The target was 6-carboxy-5,6,7,8-tetrahydropterin synthase from Actinomycetes, possibly a single domain of it. The site consisted mostly of loops, with a few helix and strand residues alongside.

Target sequence: MFEITKRFTIEAAHFLPLVPDQHPCANMHGHSYVVEVSVAGELDEYGWVMDFAEIGSVFEPIRTLLDHRLLNDVAGLENPTSEIMSQWIFESMRPNVPRLAWVKVSETATSSSTYRPG

The binder was a 123-residue nanobody that began as: QVQLVESGGGLAQAGGSLRLSCAASGRTSGIRGVAWFRQPPGKEREFVAAGRWSGDNTYYADSVKGRFTISRDNAKNTVYLQMNSLKPEDTAVYYCAAYAIDADDPTKVLKYWGQGTQVTVSS

Predicted starting complex, target first:
Amino acid sequence: MFEITKRFTIEAAHFLPLVPDQHPCANMHGHSYVVEVSVAGELDEYGWVMDFAEIGSVFEPIRTLLDHRLLNDVAGLENPTSEIMSQWIFESMRPNVPRLAWVKVSETATSSSTYRPG
Amino acid sequence: QVQLVESGGGLAQAGGSLRLSCAASGRTSGIRGVAWFRQPPGKEREFVAAGRWSGDNTYYADSVKGRFTISRDNAKNTVYLQMNSLKPEDTAVYYCAAYAIDADDPTKVLKYWGQGTQVTVSS
Repeated sequence: MFEITKRFTIEAAHFLPLVPDQHPCANMHGHSYVVEVSVAGELDEYGWVMDFAEIGSVFEPIRTLLDHRLLNDVAGLENPTSEIMSQWIFESMRPNVPRLAWVKVSETATSSSTYRPG
Repeated sequence: QVQLVESGGGLAQAGGSLRLSCAASGRTSGIRGVAWFRQPPGKEREFVAAGRWSGDNTYYADSVKGRFTISRDNAKNTVYLQMNSLKPEDTAVYYCAAYAIDADDPTKVLKYWGQGTQVTVSS
């Protein structure tokens, strides 16, 4: 059993409506997000779990919706914590990637949120 | 539960100014953020400006930064977009949006839209 991972970058703005007004995350500001997508499975006839190019193609509509946008404008991301964002991306990709294992969203080099289905 | 009504659109000359208003009514106590969006003819809706309902934090799209200012009057529950140095490419339907805590589930945020106001900038 193997697990493969592909990394993407999204530049987007957000604010977090539910945090207290004095919290830094209440402010509207931009982030460079790193999105990591993992697929798990056995090898096919090429020795792959899945073609990395195919993972990229499935992610591209998500990039188009999120990149250079206010995340709060995207349906389902009105409160766009990295946790909610990771789940949202996972659910958007799952119909086209049945073996999708998890999605991780990092707002900084030192913090991230990972969504795994239960 | 929140209604938004835009006004103040119309025709302007290039280099001119307009001020848009967005009046909020209904359950306004839960509003935390407001934004302006626009939809140019034949294009997708795009972000213009956002601000917090309380406090002075604002954020602008690069295409309008330095020319447009978002502000509000809390006594009137009204958000404004002051548009200066107008250009023909600013021609669009302008929409107000509000982000509010759901009264029935305080872990959820709802987005409300106005119906839009037309801005046309002639050269």

All structures and binding effects described here were computed by prediction, and none was measured in a laboratory. Residues are numbered sequentially along each chain, not by an antibody scheme.

The first design carried R32Y in CDR1, where the binder's Arg32 lay against target Pro17 and hydrogen-bonded to its backbone. When modeled, this change appeared to impair binding, and the starting design remained the parent sequence. The variant could not be placed reliably on the target. A plausible reason was that tyrosine could not reproduce arginine's flexible reach to a backbone carbonyl.

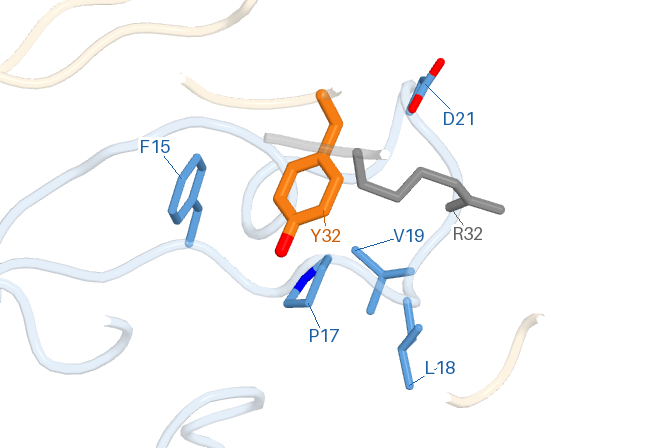
R32Y near target Pro17, Val19 and Asp21, with the old side chain in gray, the new one in orange and target residues in blue. These views use one predicted model apiece and draw its polar contacts as dashes; a bond that most other predictions lack is treated as absent in the text.

The next design combined S54V in CDR2 with I101F in CDR3. Ser54 had only grazed target Asp21, while Ile101 rested on target Leu18. The complex was predicted to be less tight than that of the parent sequence, and both changes were dropped. No dependable binding pose emerged. Either a greasy valine beside an acid or a bulky ring against Leu18 could have been responsible.

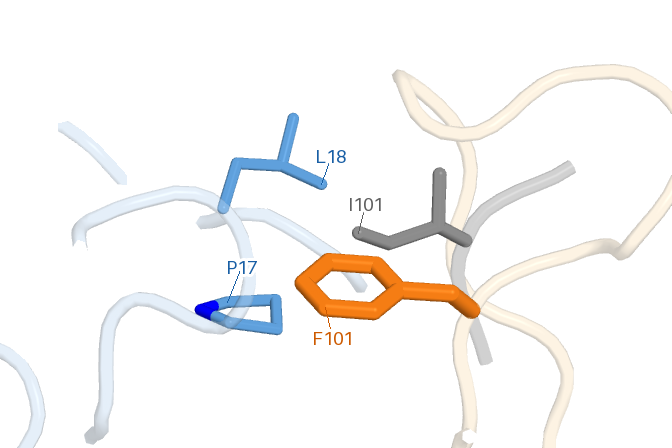
I101F with target Pro17 and Leu18.

N57S shortened a CDR2 residue that contacted target Asn27 and Met28 and hydrogen-bonded to the Met28 backbone. Once it was introduced, the predicted interaction persisted about unaltered, so the parent sequence stayed. Serine kept the same contacts, although the binder's Tyr59 lost touch with target His29. A smaller polar residue seemed sufficient here.

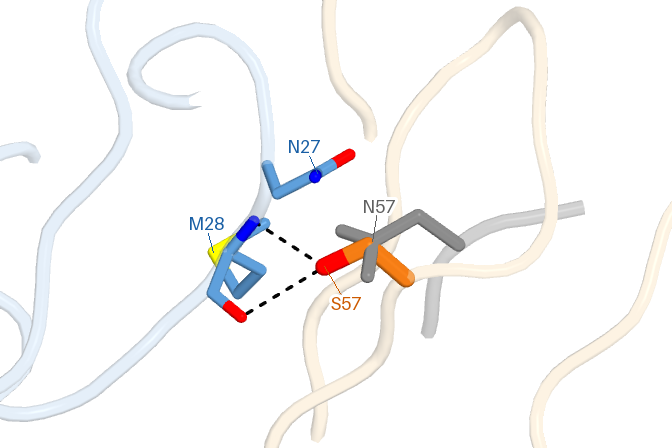
N57S with target Asn27 and Met28.

R32Y was then paired with I101N, replacing the arginine on target Pro17 and the isoleucine on target Leu18. With these changes made, the binder was expected to grip more loosely than the parent sequence, and neither was kept. Its position on the target was uncertain. R32Y had already been unfavorable alone, so any cost of setting a polar amide against Leu18 could not be separated out.

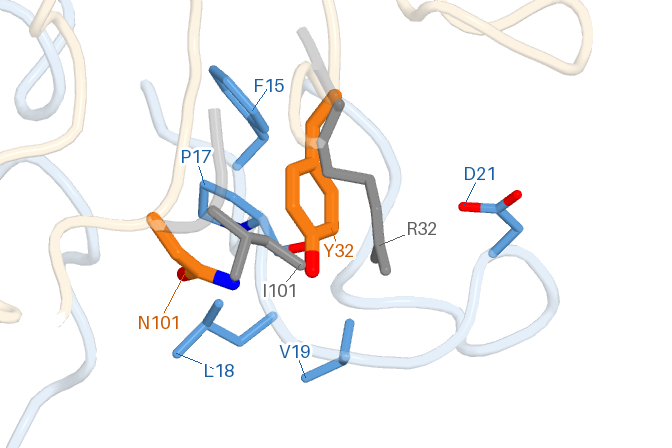
R32Y and I101N laid onto the earlier design's pose, with target Pro17, Leu18 and Asp21.

G55T added a side chain at a CDR2 glycine that had no consistent contact with the target. In the model it appeared to enhance binding, and this design became the parent sequence. Thr55 settled against target Asp21, and the binder's Arg52 gained a hydrogen bond to the backbone of target Leu16. Threonine probably filled unused space and may also have steadied the loop carrying Arg52.

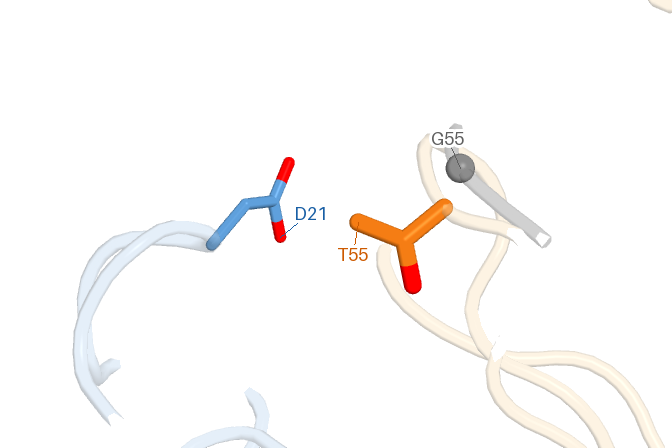
G55T with target Asp21.

K111G removed a CDR3 lysine that formed a salt bridge with target Asp73 and a hydrogen bond to its backbone. The computed complex was less tight than that of the parent sequence, so Lys111 stayed. The variant had no well-defined pose. Loss of the charge pair was the likely cause, though glycine may also have loosened the loop.

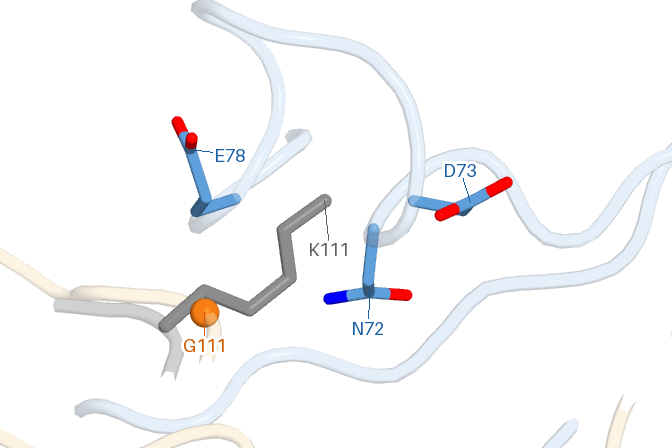
K111G with target Asn72, Asp73 and Glu78.

P106K replaced a CDR3 proline that just brushed target Leu18. With lysine introduced, the modeled interaction remained about as strong, and the change was not adopted. The pose shifted, leaving Lys106 in marginal contact with target Ile84. The binder's Arg32 gave up target Pro17 and Asp21 to contact Leu18 and bond to its backbone, while framework Arg45 gained a salt bridge to target Glu78. These gains and losses apparently offset each other.

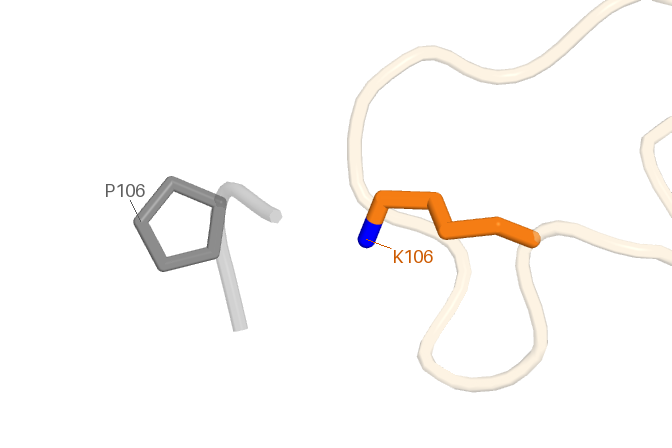
P106K, with the old binder laid onto the new pose and no target residue near enough to draw.

R32Y was next made in the Thr55 background, where Arg32 lay on target Pro17, hydrogen-bonded to the Pro17 and Val19 backbones and formed a salt bridge with Asp21. This binder was predicted to grip far more loosely than the parent sequence and was discarded. Again no trustworthy pose was found. A neutral ring could not replace the charge pair, and the arginine's richer contacts in this background may explain the larger penalty.

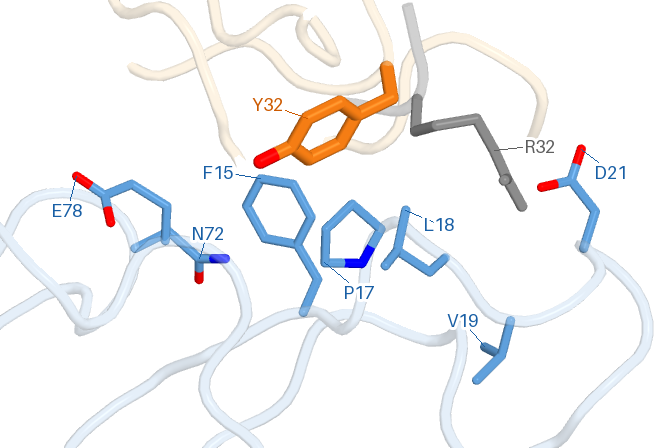
R32Y with target residues including Pro17, Val19 and Asp21.

Y99W enlarged a CDR3 aromatic residue that sat against target Phe15 and Asn72. As modeled, it appeared to enhance binding greatly, and it joined G55T in the parent sequence. Trp99 retained those partners, reached target Leu70 and Glu78, and hydrogen-bonded to the Asn72 backbone. The broader indole probably covered this partly hydrophobic patch more completely, with its ring NH available as a hydrogen bond donor.

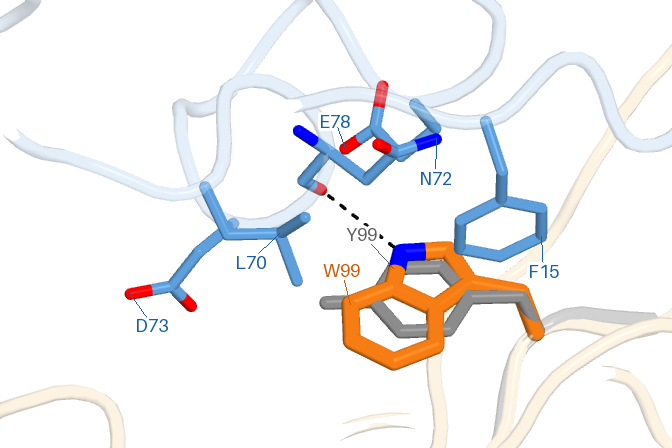
Y99W with target Phe15, Leu70, Asn72 and Glu78.

R52M and N57T were made together in CDR2. Arg52 had formed a salt bridge with target Asp21, leaned on Ala26 and bonded to the Leu16 and Ala26 backbones, while Asn57 held target Asn27 and Met28. The variant was computed to bind less tightly than the parent sequence and was set aside. Met52 lay against target Phe15, Asn27 and Met28, and Thr57 kept the asparagine's contacts while adding a hydrogen bond to Asn27. Nearby, the binder's Ser54 bonded to target Asp21, and Thr55 left Asp21 for Asn27. The new contacts probably failed to repay the loss of arginine's polar network, although neither change was isolated.

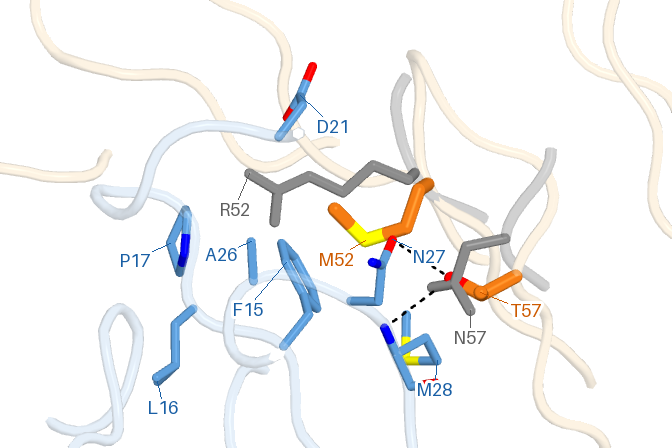
R52M and N57T with target Phe15, Asp21, Ala26, Asn27 and Met28.

G51N altered a CDR2 glycine at the edge of contact with target Met28. After its introduction, the predicted interaction was essentially unaltered, and glycine was retained. Asn51 likewise only skimmed Met28, suggesting that the added amide found no useful partner.

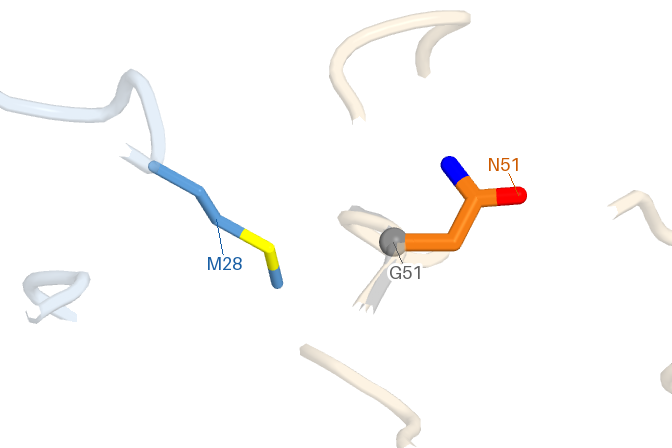
G51N with target Met28.

R52L, on its own, replaced the arginine linking target Asp21 with the Leu16 and Ala26 backbones. With leucine in place, the binder was expected to hold the target more loosely than the parent sequence, which was kept. Leu52 contacted target Phe15, and the binder's Ser54 gained a hydrogen bond to target Asp21 as Thr55 lost contact with it. Hydrophobic contact seemed a poor substitute for a positive charge and backbone hydrogen bonds.

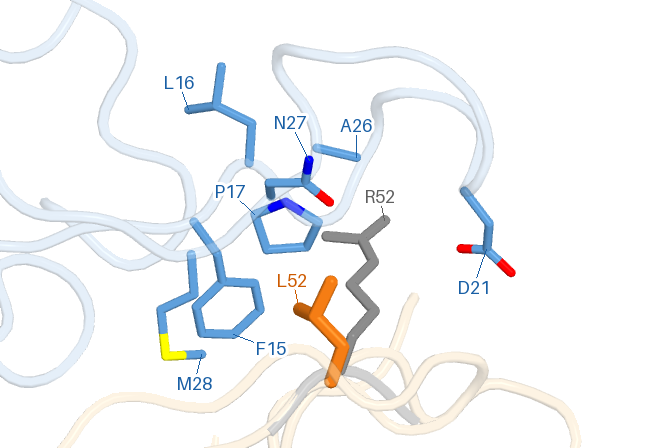
R52L with target Phe15, Leu16, Asp21 and Ala26.

V34I slightly enlarged a CDR1 residue that scarcely reached target Met28. The modeled change appeared to leave binding about the same and was not carried forward. Ile34 made no persistent target contact, consistent with a position that contributed little directly to the interface.

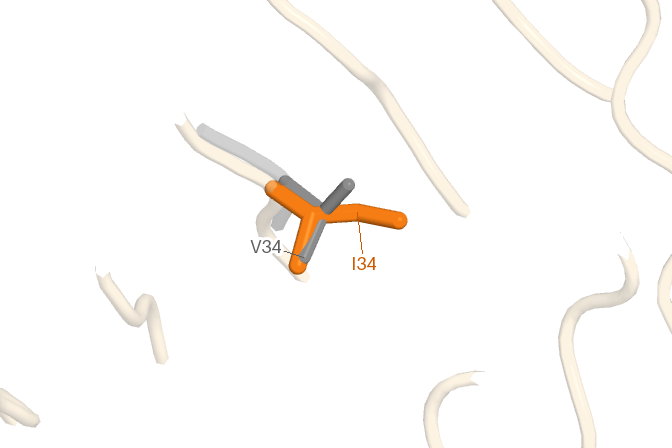
V34I, with no target residue near enough to draw.

R52F put an aromatic ring in place of the arginine that engaged target Leu16, Asp21 and Ala26. The predicted complex was much less tight than that of the parent sequence, and Arg52 stayed. Phe52 met target Phe15, Asn27 and Met28, but the binder's Asn57 lost both its packing and its backbone hydrogen bond with Met28. Thr55 again traded target Asp21 for Asn27, while binder Phe47 and Ser54 picked up target Met28 and Asp21, respectively. Besides removing the polar network, the rigid ring may have crowded Asn57 away, which could explain why it fared worse than leucine.

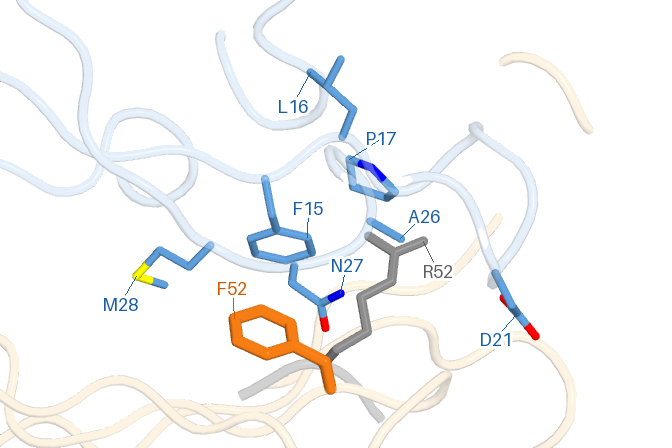
R52F with target Phe15, Asp21, Asn27 and Met28.

S54R was combined with N57S. Ser54 lay at the fringe of target Asp21, and Asn57 contacted target Asn27 and Met28. Once both were introduced, the computed interaction strengthened, and the pair entered the parent sequence. Arg54 still only grazed Asp21, while Ser57 kept the Asn27 contact and the Met28 backbone bond but no longer packed against Met28. These contacts did not explain the gain. Longer-range attraction between Arg54 and Asp21 was possible, but S54R was never tested alone, and N57S had been tested alone only in an earlier background.

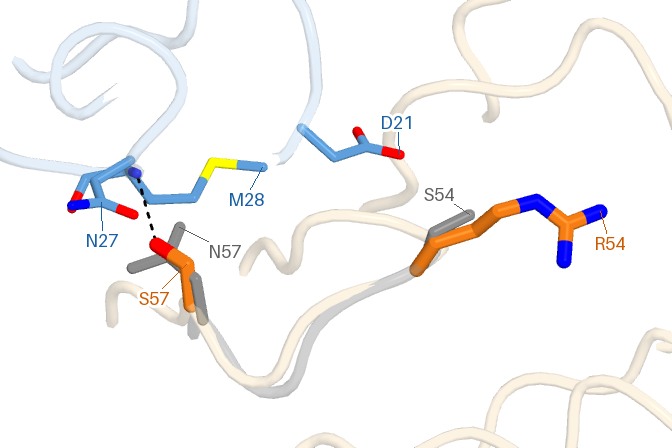
N57S and S54R with target Asp21, Asn27 and Met28.

A35W in CDR1 was paired with V109L in CDR3. Ala35 had lightly touched target Leu70, and Val109 nestled among target Pro17, Leu18 and Glu78. With both made, the binder was predicted to grip far more loosely than the parent sequence, and the pair was rejected. No reliable placement was obtained. Both changes added bulk, tryptophan especially, so crowding was a reasonable inference, though neither could be singled out.

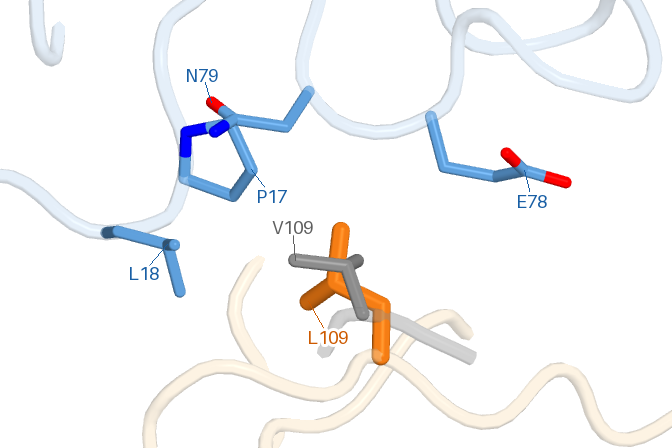
V109L with target Pro17, Leu18, Glu78 and Asn79.

The best design overall carried S54R, G55T, N57S and Y99W. It was predicted to bind far better than the starting nanobody, with a confidently modeled interface.

Final sequence: QVQLVESGGGLAQAGGSLRLSCAASGRTSGIRGVAWFRQPPGKEREFVAAGRWRTDSTYYADSVKGRFTISRDNAKNTVYLQMNSLKPEDTAVYYCAAWAIDADDPTKVLKYWGQGTQVTVSS

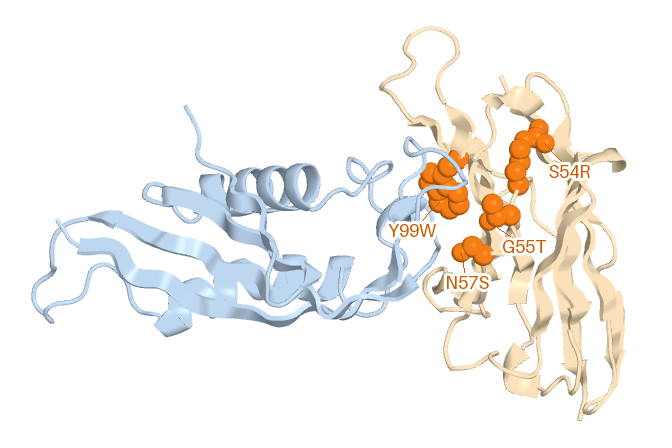
The whole final complex, with the target in pale blue, the binder in pale orange and side chains that differ from the start as orange spheres.

Taken together, the predictions favored a binder that met this target's acidic residues and exposed backbone with long, positively charged side chains. Binder Arg32 and Arg52 engaged target Asp21 and the surrounding loop backbone, while Lys111 and framework Arg45 paired with target Asp73. The clearest packing gain came from tryptophan at binder position 99, against target Phe15, Leu70, Asn72 and Glu78. Around it, aliphatic Ile101 and Val109 covered target Leu18, Ala50 and Tyr59 met target Met28, and the framework aromatics Phe37, Phe47 and Trp113 lay on target Asp73 or Leu70, although none of these was varied alone. In CDR2, the predictions favored threonine at 55 and a small polar residue at 57 that preserved the bond to the Met28 backbone, with Arg54 favored as part of a pair with Ser57. The changes tried at 34, 51 and 106 made little difference. The predictions disfavored tyrosine at 32, hydrophobic replacements at 52, glycine at 111 and added bulk at 35 and 109 together.